Shaping a minibinder for a plant hydroxymethylglutaryl-CoA lyase

A protein surface that sets a strand beside a helix poses two chemical problems. The strand's backbone offers hydrogen bonds that require close alignment, while the surrounding side chains mix hydrocarbon with charge. This site on hydroxymethylglutaryl-CoA lyase from flowering plants (Mesangiospermae) presents both.

The target, possibly a single domain of the enzyme: MGCSEISLGDTIGVGTPGTIIPMLESVIDTVPVDKLAVHFHDTYGQALSNILASLQMGISIVDSSVSGLGGCPYAKGASGNVATEDVVYMLNGLGVQTNVDLRQVMLAGDFICKQLGRPSASKTAIALSRTPAHASKL

The starting 90-residue minibinder: ERVFEGSLTSERLAELEDGDVLRLRLPRVRVTVRREDGRWIIEIRQSNGSVDTVFANEPPEIAARLARKLLKAALKVLGEEEEERVVSAR

The two are predicted to dock like this:
Amino acid sequence: MGCSEISLGDTIGVGTPGTIIPMLESVIDTVPVDKLAVHFHDTYGQALSNILASLQMGISIVDSSVSGLGGCPYAKGASGNVATEDVVYMLNGLGVQTNVDLRQVMLAGDFICKQLGRPSASKTAIALSRTPAHASKL
Amino acid sequence: ERVFEGSLTSERLAELEDGDVLRLRLPRVRVTVRREDGRWIIEIRQSNGSVDTVFANEPPEIAARLARKLLKAALKVLGEEEEERVVSAR
């Protein structure tokens, strides 16, 4: 019964709203928008813009990764997954309920990044780590 | 893994088994439809570097329609049907 899930991804992360919107329109013309998810990579910094455009078209499911770590198993050579922290921060600012605790995601991402010896790809996580008073209010 | 070349039709998709790949190559667009774990993975690769992937758990008829519509959208973005946009520059 819940088997009809459809996900559209910008696998390399080169998409912009101008290229993503026509693709989304074609998919929505074919399948119900409430079954459509999006997965955008942030390689050129456009993932949040593409996600916002998708939300405005009625899409309600967004895939991301903590601190922008890891790659899509179907995306060869791609990097720069949109960071969950960045998405949640944007959605919280829009007043959209996410069921995701931004502070907990940031702490998980910080732990993993330290274990891997790598900086976070999340500008939100980096900014919050430098502003403890703001982070404590989350 | 078997790779087929050909048109994006429901009949061709219905013949695919898990692990099989149907590929359509055009000068500026490559479409790949793969069967995996009972669902479709449709990849549209464009010469401008864009790669869009759709995962769908749908009948072959719907998956073929998705693939064809995504191809049409990609060609429009690449300007294969760009005469209207170019006219505005005159």

The binder's fifth strand pairs with target S7, G9 and T11, while its second helix lies against the target helix from P22 to T30. Every structure, gain, loss and neutral effect here is a computational estimate, not a measurement. Each round modifies the parent sequence, the best design so far, and only improvements are carried forward.

Round 1 combines V54L and E58H, and the predicted effect is negative. In the parent sequence, these positions touch target L8 and I6. The variant cannot be placed reliably on the target, so contacts cannot explain the decline.

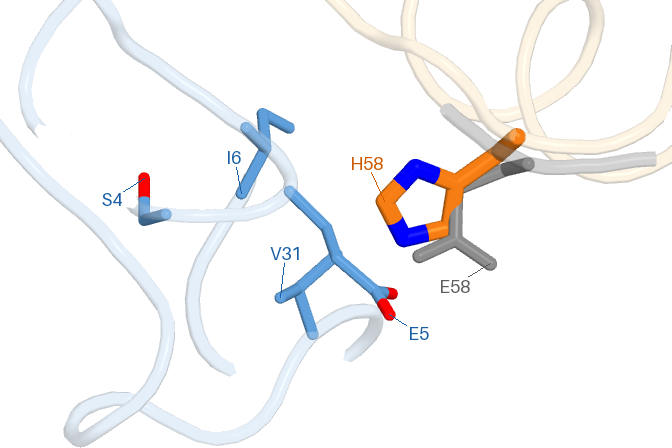
E58H near target E5, I6 and V31, with the old side chain gray, the new one orange and target residues blue. Here and below, any dashes link polar atoms that lie close in one sampled model; only those that persist from model to model count as bonds in the text.

Round 2 makes D52F, which is predicted to be helpful and enters the parent sequence. The aspartate on the binder's strand sits near target D10, another negative charge, whereas phenylalanine rests against target T19, I20 and M23. Trading repulsion for hydrophobic burial probably explains the gain. Backbone pairing also shifts, with a hydrogen bond gained at target E5 and one lost at T11.

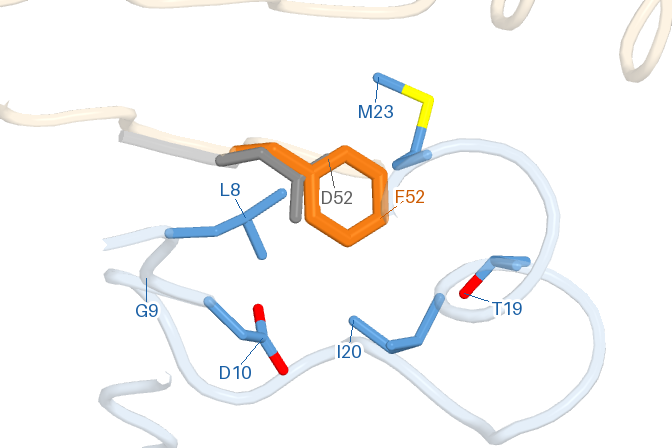
D52F with target D10, T19, I20 and M23.

In round 3, L70M and V77I have a positive predicted effect, and both are kept. On the binder's helix, methionine reaches target V27 as well as M23, and isoleucine adds target T19 to the existing P22 contact. The helices appear to fit more snugly, though neither substitution can be credited alone.

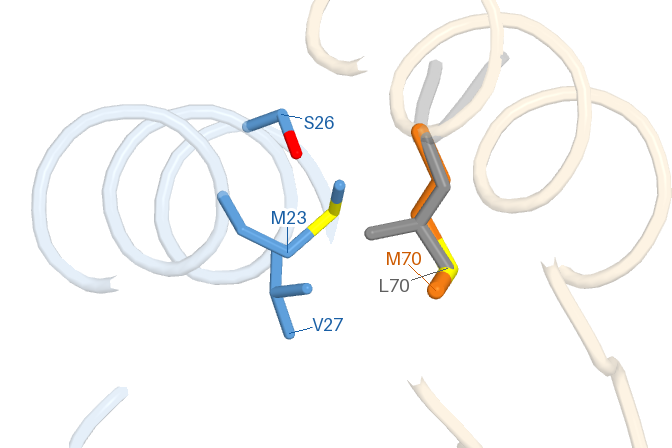
L70M with target M23, S26 and V27.

Round 4 pairs I62A with R65M and is predicted to be very harmful. Alanine gives up faint contacts with target T30 and V31. Methionine still meets T30, as arginine does, but binder L66 no longer touches it. These modest changes do not fully explain so large a drop.

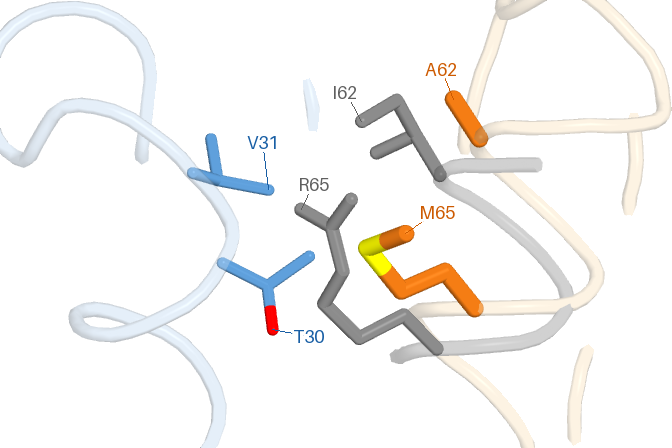
I62A and R65M with target T30 and V31.

For T53F and E58Y in round 5, the predicted effect is negative. Phenylalanine preserves backbone pairing with target G9 but cannot make threonine's side-chain hydrogen bond to target T11. Tyrosine removes a negative charge near target E5 and reaches V31. The lost bond or the added bulk may outweigh that new packing.

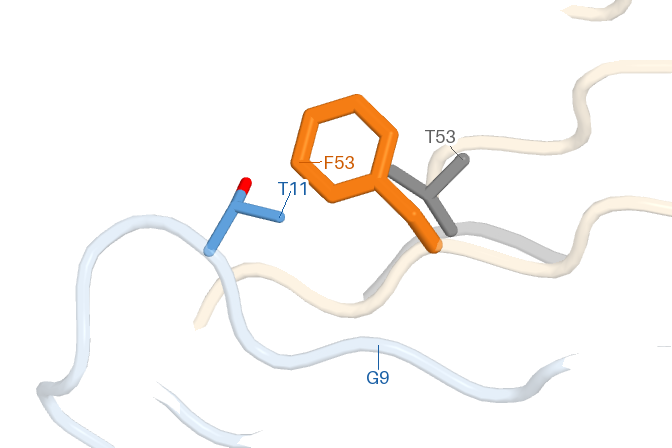
T53F with target G9 and T11.

Round 6 introduces R65L and K69Y, with a strongly negative predicted effect. In the parent sequence, arginine leans on target T30 and lysine forms a salt bridge with target D29. Removing both positive charges may be costly, but the variant yields no dependable model of the complex.

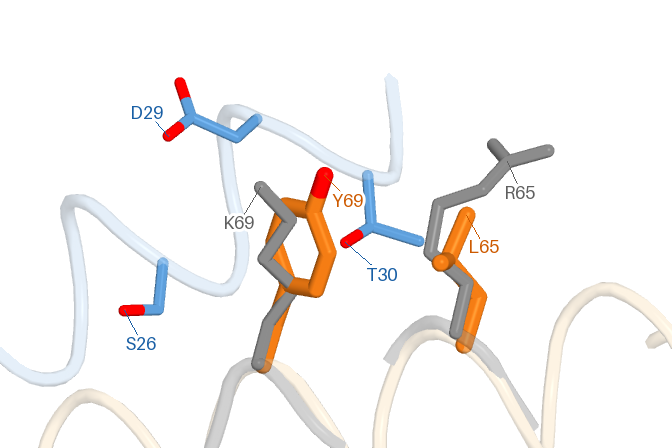
R65L and K69Y with target S26, D29 and T30.

K69P, in round 7, is predicted to be very harmful. Again the binder's placement is uncertain. Proline cannot pair with the charge of target D29, and because it lacks a backbone amide hydrogen, it probably disturbs the binder's helix too.

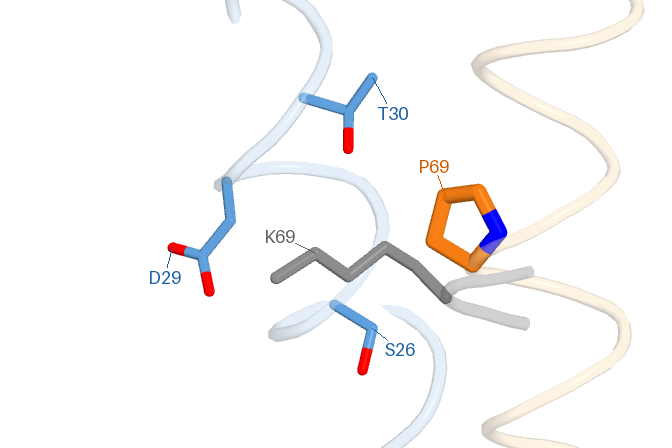
K69P with target S26, D29 and T30.

Round 8 tries E81Y, which is predicted to be harmless but no better, so the parent sequence stands. The loop glutamate has no lasting partner on the target, while tyrosine touches target T19. An extra contact need not be an improvement.

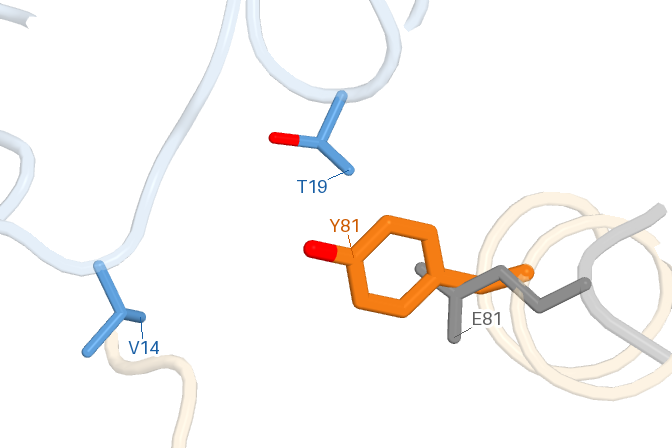
E81Y with target V14 and T19.

With I62Y in round 9, the predicted effect is negative. Isoleucine only grazes target T30 and V31, whereas tyrosine presses against target I6 and T30 and hydrogen-bonds to the T30 backbone. Binder R65 loses its own T30 contact, suggesting that the ring makes room at a neighbor's expense.

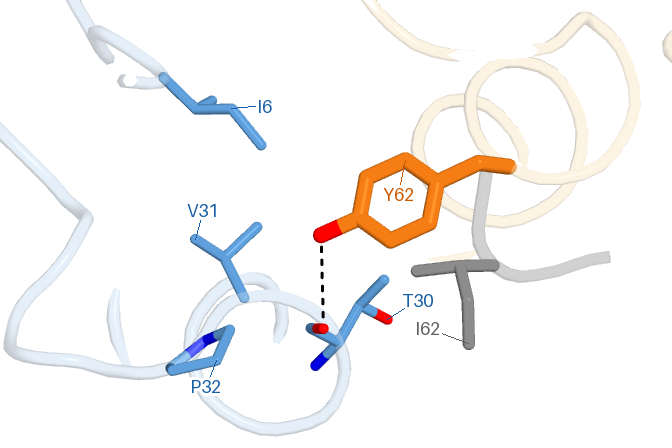
I62Y with target I6, T30 and V31.

Round 10, M70A, is predicted to be harmful. Methionine covers target M23 and V27, but alanine merely brushes M23 and S26, and binder V54 comes away from target L8. The short side chain probably leaves a gap between the helices.

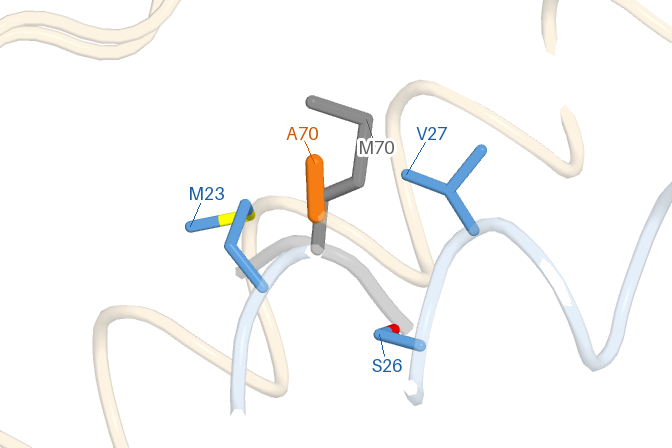
M70A with target M23, S26 and V27.

L66I and A74E together give a negative predicted effect in round 11. Isoleucine keeps target T30 but exchanges V27 for V31, while glutamate lies against target M23, which alanine scarcely reaches. Either the shifted packing or a charge beside nonpolar surface could be responsible.

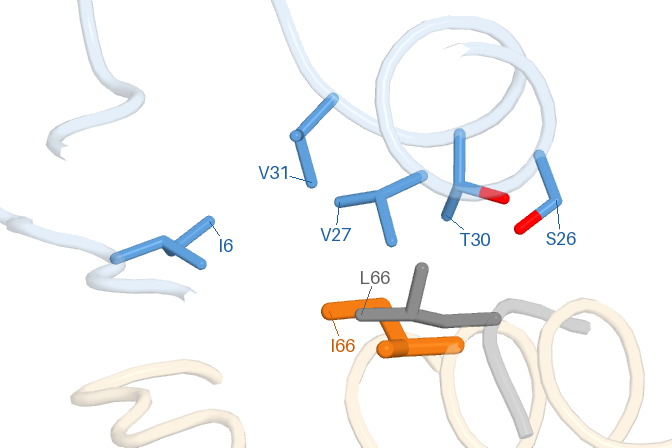
L66I with target V27, T30 and V31.

Round 12 brings T53I and F55L, a pair predicted to be harmful. The backbone hydrogen bonds to target G9 and S7 disappear, along with the threonine's bond to T11 and binder K69's salt bridge. Both new side chains meet target I6, which suggests that the strand has slipped out of alignment.

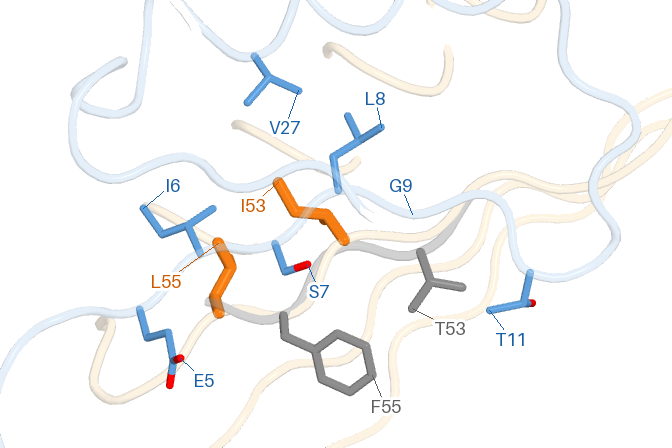
T53I and F55L with target I6, S7, G9 and T11.

The predicted effect of R65K in round 13 is neutral, and arginine stays. Both residues rest on target T30, so one long, positively charged side chain seems able to stand in for another.

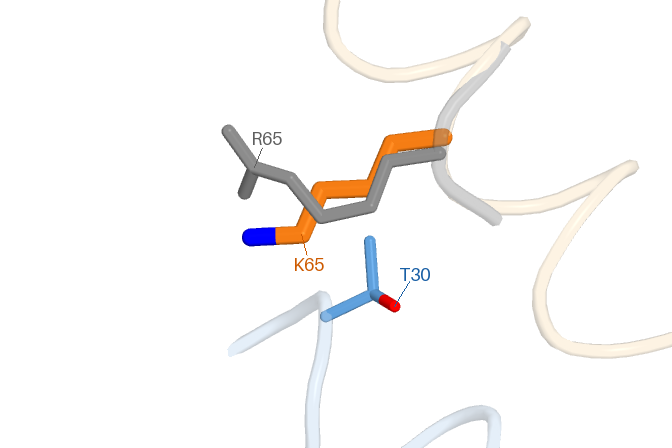
R65K with target T30.

Round 14 combines F55K and E80I, which are predicted to be helpful and join the parent sequence. Lysine retains the backbone hydrogen bond to target S7, and loop position 80 has no persistent target contact before or after. Contacts do not explain the gain, though a more positive binder might suit this site's acidic residues.

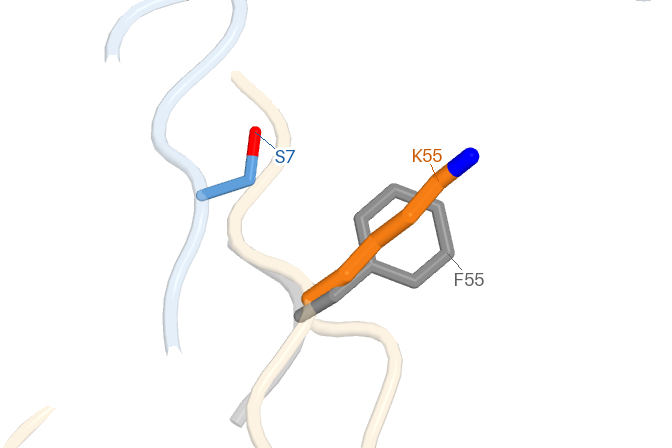
F55K with target S7.

In round 15, E1S and E58V have a positive predicted effect and are carried forward. Valine keeps the contact with target I6 while removing a negative charge near target E5. Binder position 1 makes no stable contact either way. Histidine and tyrosine at 58 also remove the charge, yet appear in poorer designs, so compact size may matter, although none is tested alone.

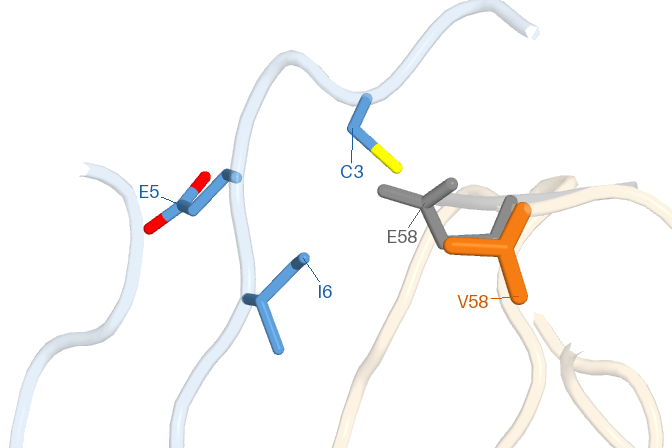
E58V with target C3, E5 and I6.

V51Y with T53R, in round 16, is predicted to be harmful. Tyrosine still touches target I12 but loses valine's packing and backbone bond with T11. Arginine holds the pairing with target G9 but drops threonine's bond to T11. Releasing T11 from both positions is a plausible cause.

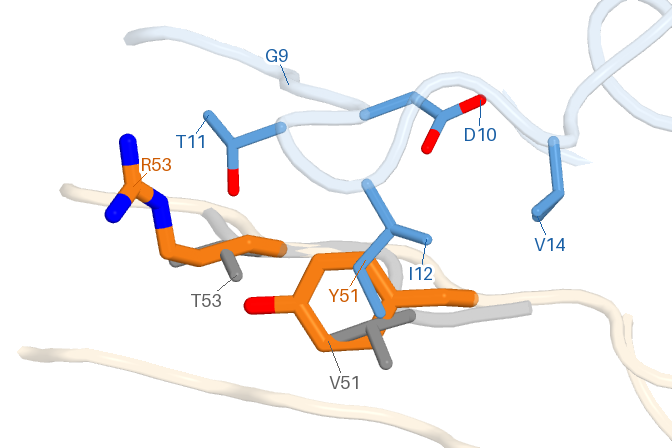
V51Y and T53R with target G9, T11 and I12.

Round 17 makes I62F and K69S, and the predicted effect is negative. Phenylalanine sits more firmly on target T30 and V31, and serine hydrogen-bonds to target S26 and T30. These additions apparently fail to offset the lost salt bridge to target D29 and binder M70's lost contact with V27.

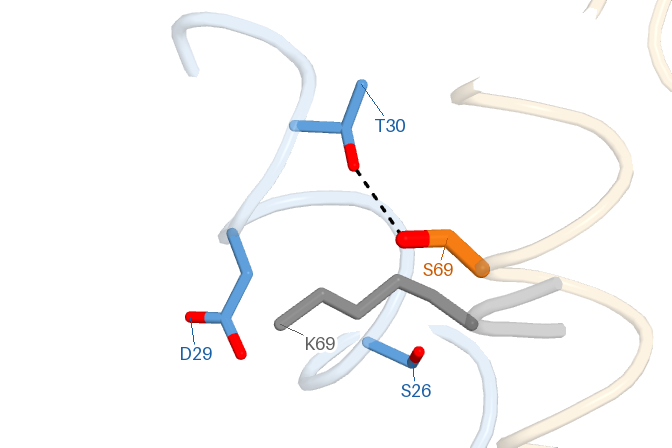
K69S with target S26, D29 and T30.

In round 18, N57Y and A74L are predicted to be harmful. Position 57 turns a glancing contact with target E5 into a backbone hydrogen bond, while leucine, like alanine, only skims target M23. The cost may lie elsewhere, as binder F52 parts from target L8 and T19, and binder A73 from M23.

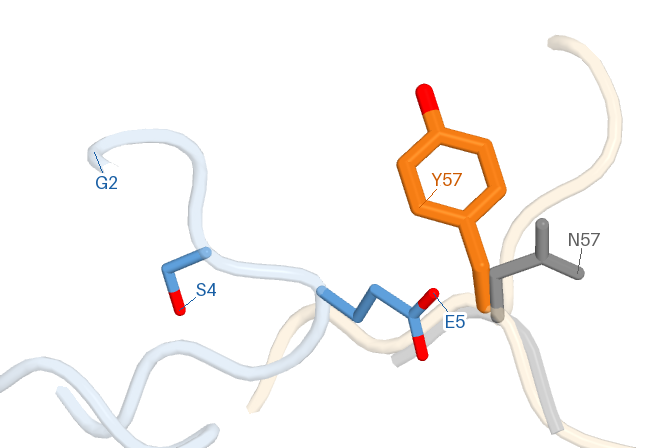
N57Y with target G2, S4 and E5.

The best design comes from round 15 and is predicted to be far better than the start. It carries E1S, D52F, F55K, E58V, L70M, V77I and E80I.

Its sequence: SRVFEGSLTSERLAELEDGDVLRLRLPRVRVTVRREDGRWIIEIRQSNGSVFTVKANVPPEIAARLARKMLKAALKILGIEEEERVVSAR

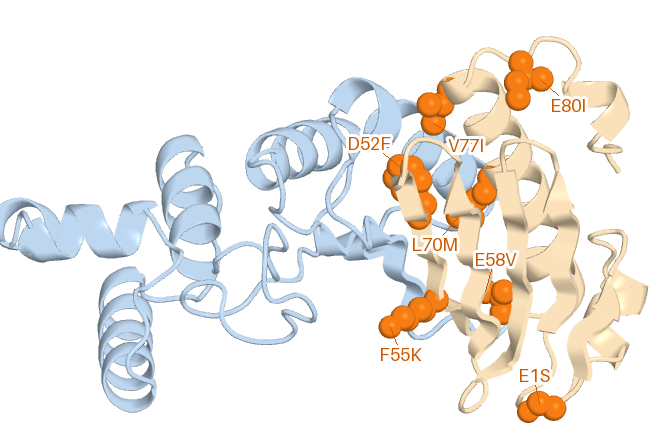
The final complex, with the target pale blue, the binder pale orange and side chains that differ from the start as orange spheres.

Against this target, the predictions favor a paired strand supported by hydrophobic packing. Binder positions 51, 53 and 55 hold the backbone of target T11, G9 and S7, with threonine at 53 adding a side-chain hydrogen bond. Phenylalanine at 52 reaches target L8, T19, I20 and M23, and compact nonpolar residues at 54, 56 and 58 cover target L8 and I6.

On the binder's helix, the favored arrangement is leucine at 66, methionine at 70, alanine at 73 and isoleucine at 77. A long cationic side chain at 65 lies over target T30, and lysine at 69 pairs with target D29. The predictions argue against acids near target D10 or E5, proline at 69, alanine at 70 and aromatic rings at 62. Less certainly, because the evidence comes from paired substitutions, they also discourage larger residues at 51, 53 and 74.